Reading side-chain swaps in an antibody Fv against ribosomal protein bS6

The target is bS6, a protein of the small ribosomal subunit, from Bacillota. The modelled site lies mostly on its beta strands and extends into loops at both ends of the chain.

Target sequence: MNKYELALVVSAKIEDDARTATVEKAKEYITRAGGTVTEVEDWGKKKLAYEVQKMSEAYYYFIQFDAEPTVPAEVEQDVRIMDNVLRFLVVRKDEK

Starting Fv: VH: QVQLVQSGAEVKKPGSSVKVSCKASGYTFTFYNINWVRQAPGQGLEYLGIINPSIDVTNYNEKFKGRVTITADKSTSTAYMELSSLRSEDTAVYYCARDVYEDGGSTSSLAVWGQGTMVTVSS VL: DVVMTQSPLSLPVTLGQPASISCRSSQSLVGFNDINLLYWFQQRPGQSPRRLIYQASNRDSGVPDRFSGSGSGTDFTLKISRVEAEDVGVYYCMQGLQVVRTFGQGTKLEIK

Co-folded model of the target and the binder:
Amino acid sequence: MNKYELALVVSAKIEDDARTATVEKAKEYITRAGGTVTEVEDWGKKKLAYEVQKMSEAYYYFIQFDAEPTVPAEVEQDVRIMDNVLRFLVVRKDEK
Amino acid sequence: QVQLVQSGAEVKKPGSSVKVSCKASGYTFTFYNINWVRQAPGQGLEYLGIINPSIDVTNYNEKFKGRVTITADKSTSTAYMELSSLRSEDTAVYYCARDVYEDGGSTSSLAVWGQGTMVTVSS
Amino acid sequence: DVVMTQSPLSLPVTLGQPASISCRSSQSLVGFNDINLLYWFQQRPGQSPRRLIYQASNRDSGVPDRFSGSGSGTDFTLKISRVEAEDVGVYYCMQGLQVVRTFGQGTKLEIK
């Protein structure tokens, strides 16, 4: 088991309910691939340094999860095609 | 061992800027958030902001409203905090501090602290 | 913003006696999986802060077992079962629920 973080950048042009559903779907992709979500960090709405898909701001979430090393690649495949996700990144995290 | 080593003391004039560095070692820099906290002489701790260095995303205390900028340089494993338009009330010790991840998965704040950097703002 | 309120702000204690510090938050600090995102720090004179307790009740490595944290929701307590001379300093609580953290005002512990 390794620790991972999914950084999820979600469109600011969708309703709060649709944004919540997007985050829940990302969590579901993690659990279906065999990961365990351990934390969801809501970093709120941020201005983008430059426009992405004609947007100047987005919502940032950092989803912490535990998984076997094969899981991140599966998660990336599913997240890459999600509606309303502007960017994402999966990073491996260590214990202190 | 995990260490955060900060740049040396600075004396600044009002209206100028200061940039404090925080060099991380003993771990993979992009894996953990870096926080910045300050403490004016004889006063309590005041939170400035945080950076996630894996994606270069920051969050700031609204009190500082555009005066604080936190950055990270992955190639040198160094975080920076820049405070502009300095005032005498910005005289303080500035600390960087790292989060950790605990068993059970939650992030756990401010586990490892730098030694502090004294910034004195005087005319 | 989450407001953190400590009491007392000054705590003179006789060596060997217990000490207790209260921290109250303006909103519940219960986060994911019912974890209370409340942290305690000690700052000895002239030193950087040191984390003592994470997530309300867990002692950090190297922290003596005379220190304990308790509480949930909005009310939290740090206890020292027998105060020693090295415990002199200022104690801060902090919330980790919001990304922008906030600290209590600090409690100065002194030996009387």
């Amino acid at each position: 088991m390794n620790k991972y973080e999914l950084a999820l950048v979600v469109s600011a042009k969708i309703e709060d309910d649709a944004r919540t559903a997007t985050v829940e779907k990302a969590k579901e992709y993690i659990t279906r691939a065999g990961g365990t979500v351990t934390e969801v960090e809501d970093w709120g709405k941020k201005k983008l340094a430059y426009e992405v898909q004609k947007m100047s701001e987005a919502y940032y979430y950092f989803i912490q999860f535990d998984a076997e090393p094969t899981v991140p690649a599966e998660v990336e495949q599913d997240v890459r095609i999600m509606d309303n996700v502007l960017r994402f990144l999966v990073v491996r995290k260590d214990e202190k | 061992q995990v260490q955060l080593v900060q740049s040396g003391a600075e004396v600044k004039k009002p209206g100028s800027s200061v940039k404090v560095s925080c060099k991380a070692s003993g771990y993979t820099f992009t894996f953990y958030n870096i926080n910045w906290v300050r403490q004016a002489p004889g006063q309590g701790l005041e939170y400035l902001g945080i950076i996630n260095p894996s994606i270069d995303v920051t969050n700031y205390n609204e009190k500082f409203k555009g005066r604080v900028t936190i950055t990270a340089d992955k190639s040198t494993s160094t975080a920076y905090m820049e405070l502009s338009s300095l005032r005498s009330e910005d005289t303080a010790v500035y600390y960087c501090a790292r989060d950790v991840y605990e068993d059970g998965g939650s992030t756990s704040s401010l586990a490892v602290w730098g030694q502090g950097t004294m910034v004195t703002v005087s005319s | 913003d989450v407001v953190m309120t400590q009491s007392p702000l000054s705590l003179p204690v006789t060596l060997g006696q217990p000490a207790s510090i209260s921290c109250r938050s303006s909103q519940s600090l219960v986060g994911f999986n019912d974890i209370n995102l409340l942290y305690w720090f000690q700052q000895r004179p002239g030193q950087s802060p040191r984390r003592l307790i994470y997530q309300a009740s867990n002692r950090d490595s190297g922290v003596p077992d005379r220190f304990s944290g308790s509480g949930s929701g909005t009310d939290f307590t740090l206890k020292i079962s027998r105060v020693e001379a090295e415990d002199v300093g200022v104690y801060y609580c902090m919330q980790g629920l919001q990304v922008v953290r906030t600290f209590g005002q600090g409690t100065k512990l002194e030996i009387k």

Every statement about binding here rests on computed structures and outcomes, with no experimental data behind it. Numbering is sequential along each chain. Binder residues carry a VH or VL label, and unlabelled residues belong to the target. Each variant builds on the best design so far, initially the starting Fv.

The first swap is VH T107Y, in CDR-H3, where the threonine rests against target Gln64. The predicted verdict is greatly reduced binding, so the threonine stays. The variant has no reliable pose to inspect, but a tyrosine ring may simply need more room than this spot offers.

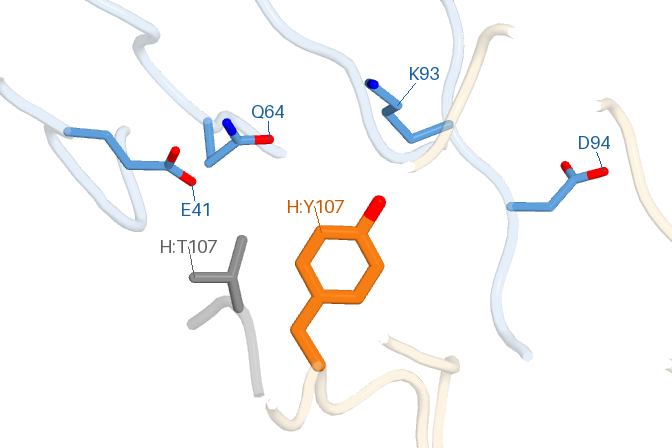
VH T107Y laid onto the earlier pose, with the old side chain gray, the new one orange, and target Glu41, Gln64, Lys93 and Asp94 blue. Dashes in these pictures mark polar contacts in a single prediction; the discussion ignores those that don't recur across predictions.

VH V57L+Y101N changes a CDR-H2 valine lying against Trp43, Tyr60 and Phe62, and a CDR-H3 tyrosine that touches and hydrogen-bonds to Lys93. If these swaps are made, binding is likely to be poorer, and neither is kept. VH Leu57 retains the aromatic neighbors and adds Lys46, while VH Asn101 leaves Lys93 for Lys3. Losing the Lys93 bond could explain the drop, though nearby CDR-H2 contacts also rearrange.

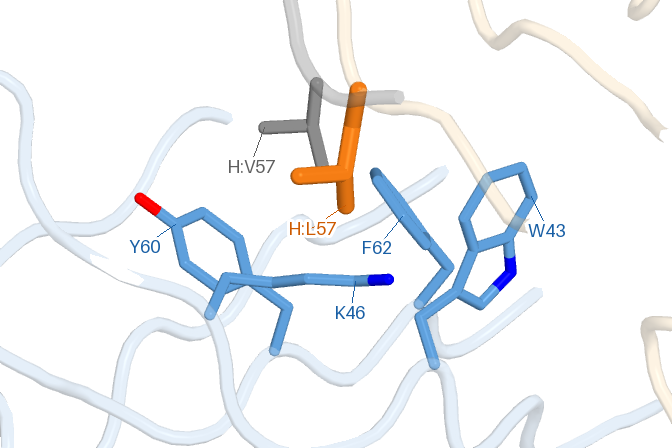
VH V57L with target Trp43, Lys46, Tyr60 and Phe62.

VH N33P replaces a CDR-H1 asparagine that only grazes Trp43. Engineered into the best design so far, it is predicted to loosen binding severely and is dropped. No dependable pose emerges. With so little direct contact to lose, the likelier problem is proline's restricted backbone distorting the loop.

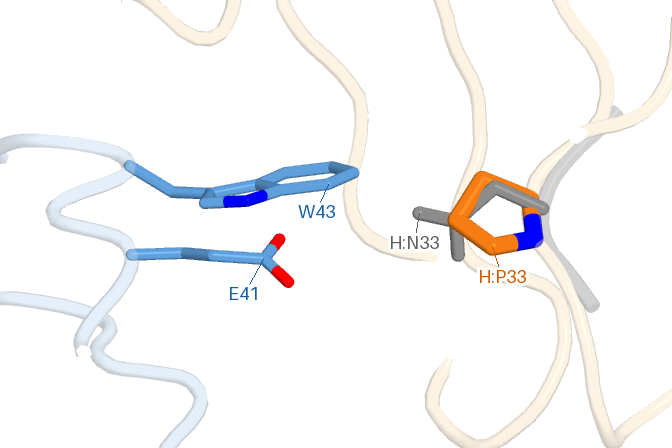
VH N33P with target Glu41 and Trp43.

VH F31I alters a CDR-H1 phenylalanine that leans on Lys93 and Asp94 and hydrogen-bonds to Lys93 through its backbone. Predicted binding after the swap is about the same, so phenylalanine stays. Isoleucine keeps the backbone bond and lies against Lys93 and Glu95, suggesting that a nonpolar side chain can serve here without a ring.

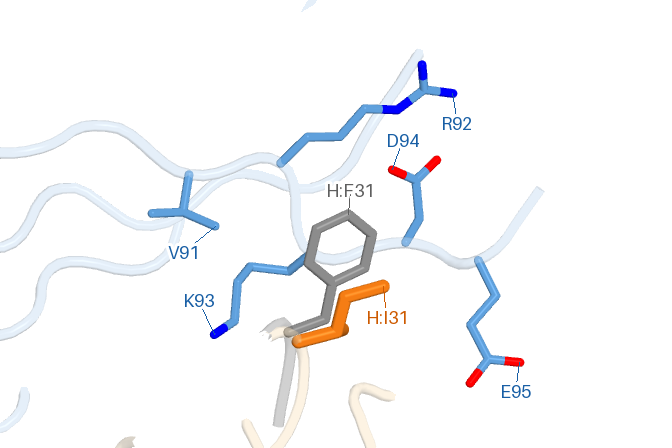
VH F31I with the target stretch from Val91 to Glu95.

Next door, VH Y32Q replaces a tyrosine in faint contact with Lys93, Asp94 and Glu95. When it comes to this swap, modelled binding gets better, and it is carried forward. The glutamine hydrogen-bonds to the Glu95 backbone. Its flexible amide probably reaches this terminal loop more easily than a rigid phenol does.

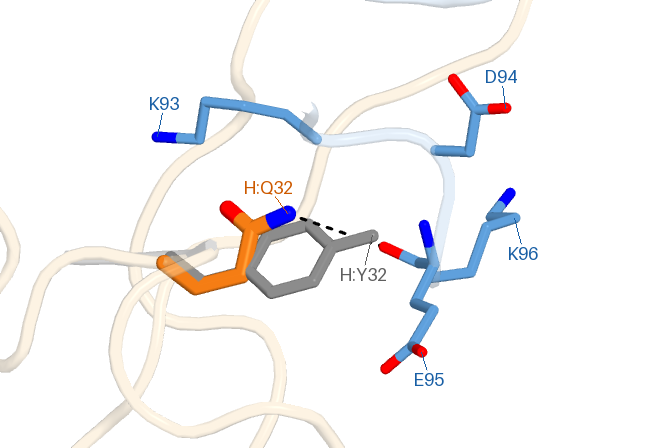
VH Y32Q with target Lys93, Asp94, Glu95 and Lys96.

VH F31K replaces a ring that now contacts Val91, Arg92, Lys93 and Glu95, alongside the backbone bond to Lys93. The model suggests that it strongly hinders recognition, so it is set aside. The pose shifts, leaving the new lysine just brushing Gln77. Since isoleucine is tolerated, the likely trouble is trading nonpolar surface for a positive charge beside Arg92 and Lys93.

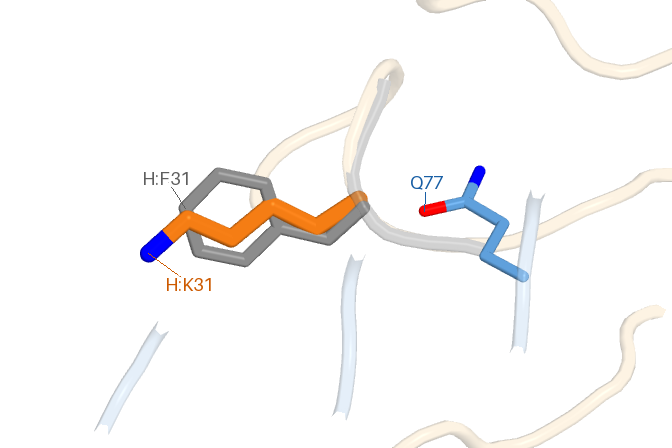
VH F31K with target Gln77, the earlier binder superposed on the variant.

VH T107Y comes up again, now with VH Gln32 present and the threonine making a backbone hydrogen bond to Glu39. The computed verdict is sharply reduced binding, and threonine is retained. Again there is no trustworthy pose, consistent with the ring being too bulky in either background.

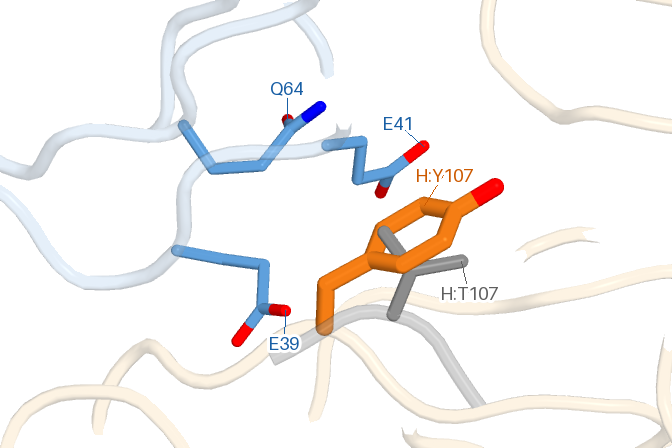
VH T107Y with target Glu39, Glu41 and Gln64.

VH I50F+N59S changes both ends of CDR-H2. The isoleucine sits against Trp43, and the asparagine hydrogen-bonds to Lys46 and the Trp43 backbone. With both swaps made, binding is likely to be far poorer, and the pair is discarded. The Fv cannot be placed with confidence. Phenylalanine may crowd Trp43, serine may be too short for those bonds, or both.

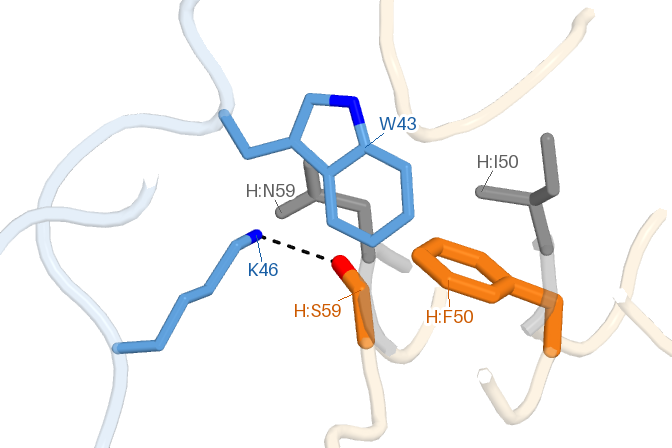
VH I50F+N59S with target Trp43 and Lys46.

VH I50L+N59T alters the same contacts with Trp43 and Lys46. Built into the best design so far, this pair is expected to roughly preserve binding, and it is not adopted. Leucine still meets Trp43, and threonine keeps the Lys46 bond while losing the one to the Trp43 backbone. That bond may be dispensable, although a new one from VH Tyr101 to Gln64 could be compensating.

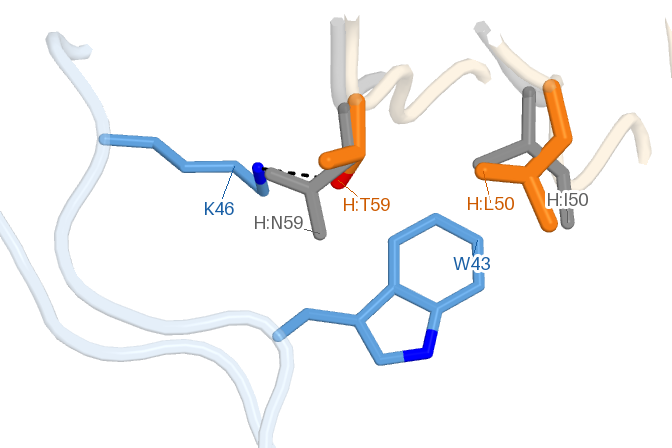
VH I50L+N59T with target Trp43 and Lys46.

VH T30D + VL F32L involves both chains. The CDR-H1 threonine hardly reaches Val91, while the CDR-L1 phenylalanine covers Val37, Thr38 and Glu39. Predicted binding afterward is stronger, and both swaps are kept. VH Asp30 has no lasting target contact, and VH Phe31 loses some packing. VL Leu32 holds Thr38 and Glu39, VL Asn33 gains a hydrogen bond to the Val37 backbone, and VH Ser106 reaches Thr38. The smaller leucine may let its loop settle against the strand, but neither swap is tested alone.

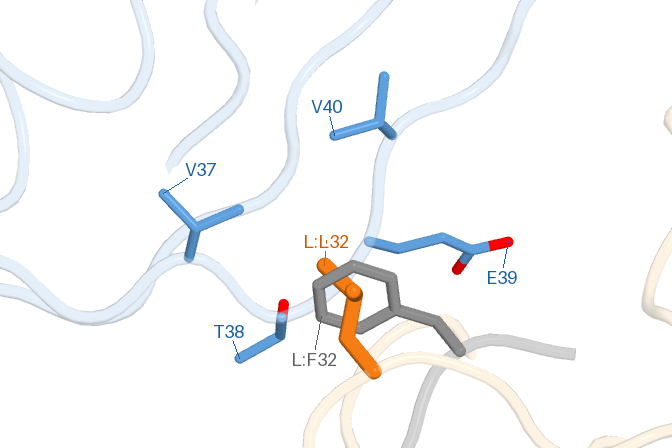
VL F32L with target Val37, Thr38, Glu39 and Val40.

VH T107Q + VL N33P replaces a threonine hydrogen-bonded to Glu39 and the asparagine bonded to the Val37 backbone. Here computed binding gets worse, so neither goes forward. The glutamine still bonds to Glu39, but the proline merely rests on Thr38, and VL Leu32 loses Thr38 and Glu39. That points toward a disturbed CDR-L1, without ruling out a cost from the longer glutamine.

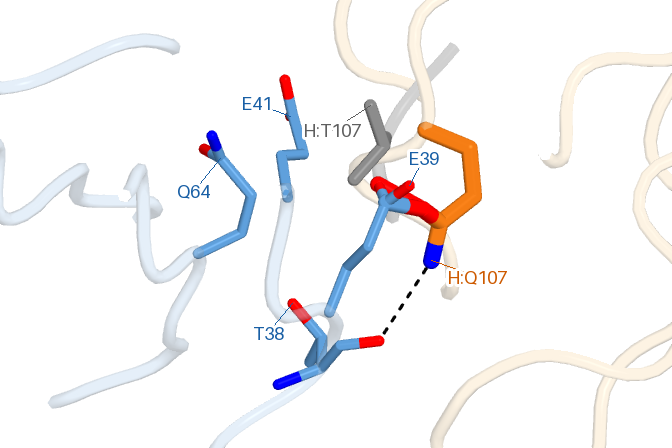
VH T107Q with target Thr38, Glu39, Glu41 and Gln64.

VH F29S+S106Q changes a CDR-H1 phenylalanine with no persistent target contact and the CDR-H3 serine touching Thr38. The model suggests little effect on recognition, and the pair is left out. VH Ser29 skims Arg92 and Glu95, while VH Gln106 finds no stable partner. The lost Thr38 contact is probably a minor one.

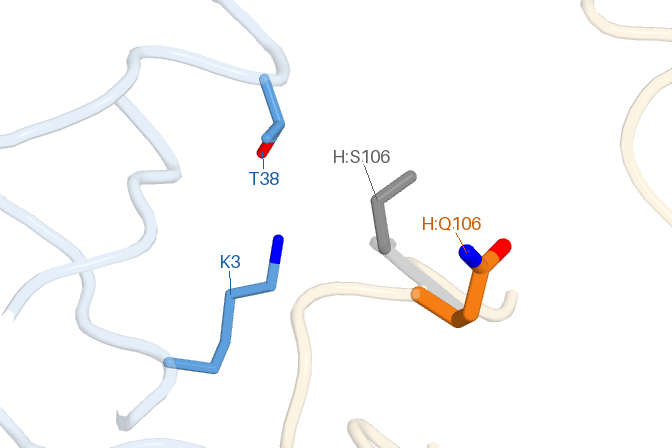
VH S106Q with target Lys3 and Thr38.

VH D103P replaces a CDR-H3 aspartate that only brushes Lys3. The predicted verdict is improved binding, making this the best design so far. Proline nestles against Met1, Asn2, Lys3 and Asp94, and the VH Gly104 backbone gains a hydrogen bond to Asp66. The ring may hold the loop in a suitable shape, and removing a negative charge near Asp66 and Asp94 could also help.

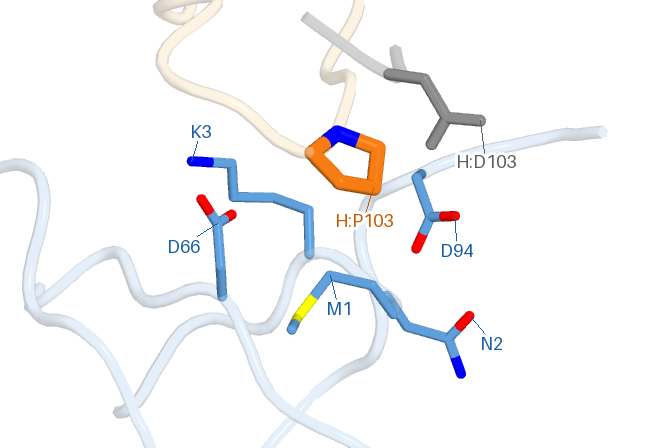
VH D103P with target Met1, Asn2, Lys3, Asp66 and Asp94, the earlier binder superposed on the variant.

VH N52S+S54N lies in CDR-H2. The original asparagine hydrogen-bonds to Glu5 and contacts Trp43 and Phe62, while the serine lightly touches Glu5, Leu89 and Val91. If both are swapped, binding is likely to be poorer, so the originals stay. VH Ser52 keeps the aromatic contacts but loses the Glu5 bond, and VH Asn54 settles on Val91. The missing bond is the most plausible cost.

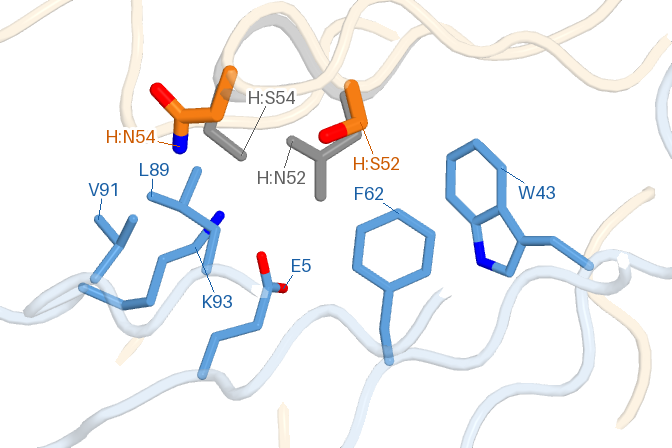
VH N52S+S54N with target Glu5, Trp43, Phe62, Leu89 and Val91.

VH N52G removes that same side chain from among Glu5, Trp43 and Phe62. On its own, it is predicted to loosen binding drastically and is not kept. The Fv takes a different pose, with the glycine marginally touching Asp78 and Ile81. Together with the serine variant, this suggests that the asparagine anchors the pose through both its hydrogen bond and its packing.

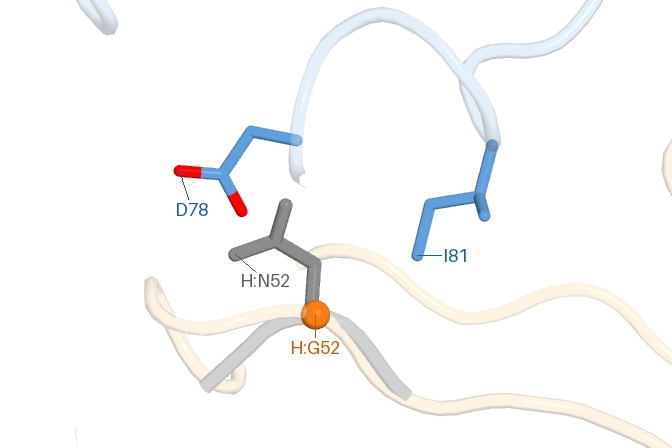
VH N52G with target Asp78 and Ile81, the earlier binder superposed on the variant.

VH I55P + VL L37M changes a CDR-H2 isoleucine lying on Phe62 and Arg87, and a CDR-L1 leucine that grazes Glu39. Modelled binding after these swaps is weaker, and both are dropped. Proline keeps Phe62 but trades Arg87 for Ala7, while methionine remains at the fringe of Glu39. Altered packing or backbone strain from the proline seems the likelier cause, though the pairing leaves that open.

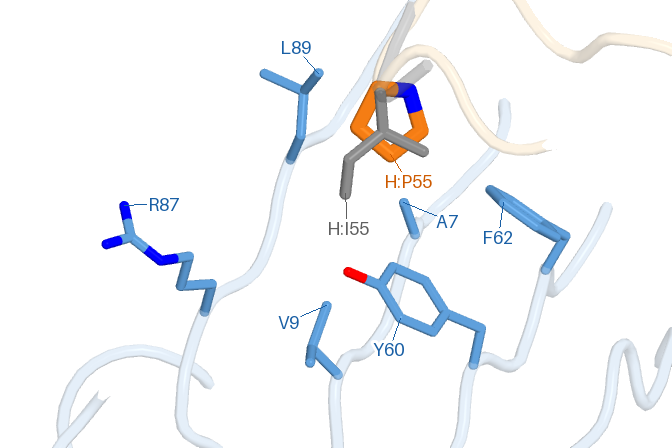
VH I55P with target Ala7, Val9, Tyr60, Phe62, Arg87 and Leu89.

VH S108R replaces a CDR-H3 serine that has no regular partner on the target. With this swap, predicted binding stays about where it was, so serine remains. Arginine finds no partner either, which probably explains the tolerance, although VH Tyr27 picks up a contact with Glu95.

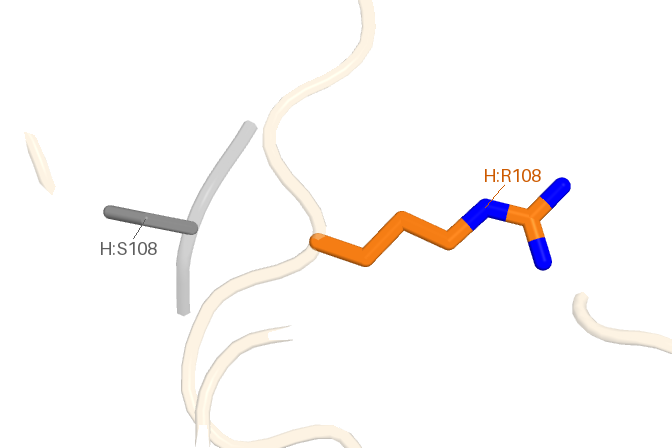
VH S108R with the earlier binder superposed and no target residue close enough to draw.

VH G105Y adds a ring where a CDR-H3 glycine lightly touches Lys3 and Asp66. The model suggests that recognition is essentially unaffected, and glycine is retained. The tyrosine makes a backbone hydrogen bond to Lys3, but its ring gains no packing, which may be why it adds little.

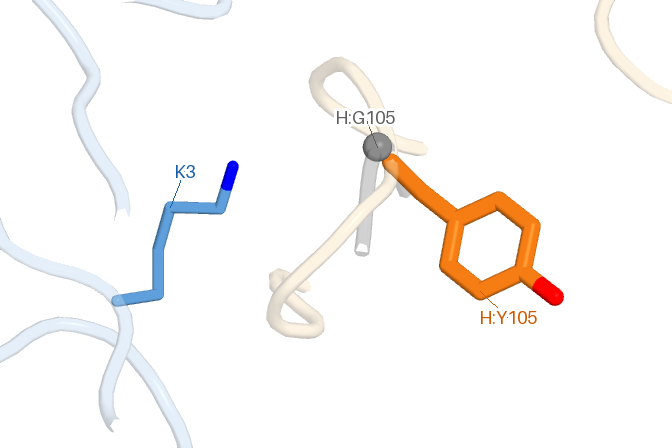
VH G105Y with target Lys3.

The best design overall carries VH T30D+Y32Q+D103P and VL F32L. It is predicted to bind far better than the starting Fv, with a confidently modelled interface.

Final Fv: VH: QVQLVQSGAEVKKPGSSVKVSCKASGYTFDFQNINWVRQAPGQGLEYLGIINPSIDVTNYNEKFKGRVTITADKSTSTAYMELSSLRSEDTAVYYCARDVYEPGGSTSSLAVWGQGTMVTVSS VL: DVVMTQSPLSLPVTLGQPASISCRSSQSLVGLNDINLLYWFQQRPGQSPRRLIYQASNRDSGVPDRFSGSGSGTDFTLKISRVEAEDVGVYYCMQGLQVVRTFGQGTKLEIK

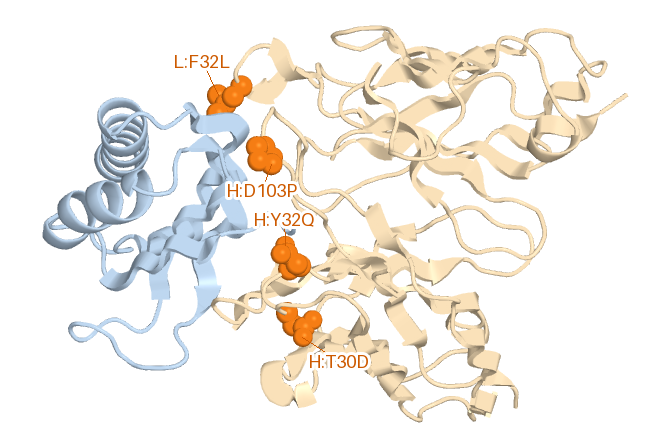
The whole final complex, with the target pale blue, the binder pale orange and side chains that differ from the start as orange spheres.

On the target's strands, the predictions favor medium-sized aliphatic side chains around Trp43, Tyr60 and Phe62, supplied by VH Ile50, VH Ile55, VH Val57 and VL Val99. They also favor polar partners beside that patch: VH Asn52 for Glu5, and the VH Thr58 backbone plus asparagine or threonine at VH 59 for Lys46. Along Val37 to Glu39, the preferred arrangement is VL Leu32 beside a hydrogen-bonding VL Asn33, bearing in mind that the leucine is only assessed together with VH Asp30.

At the target's chain ends, the predictions favor a nonpolar residue at VH 31, glutamine at VH 32 to reach the backbone (at Lys93 in the final model), and proline at VH 103 against the N terminus. VH Tyr101 adds packing against Lys3, Gln64 and Lys93, the VH Gly104 backbone bonds to Asp66, and VH Arg98 forms a salt bridge with Glu95.

The predictions argue against tyrosine at VH 107, lysine at VH 31, proline at VH 33 and shortening VH Asn52. Paired swaps also cast suspicion on phenylalanine at VH 50, asparagine at VH 101, and proline at VH 55 or VL 33. Extra bulk at VH 105 or VH 108 is tolerated but brings no predicted gain.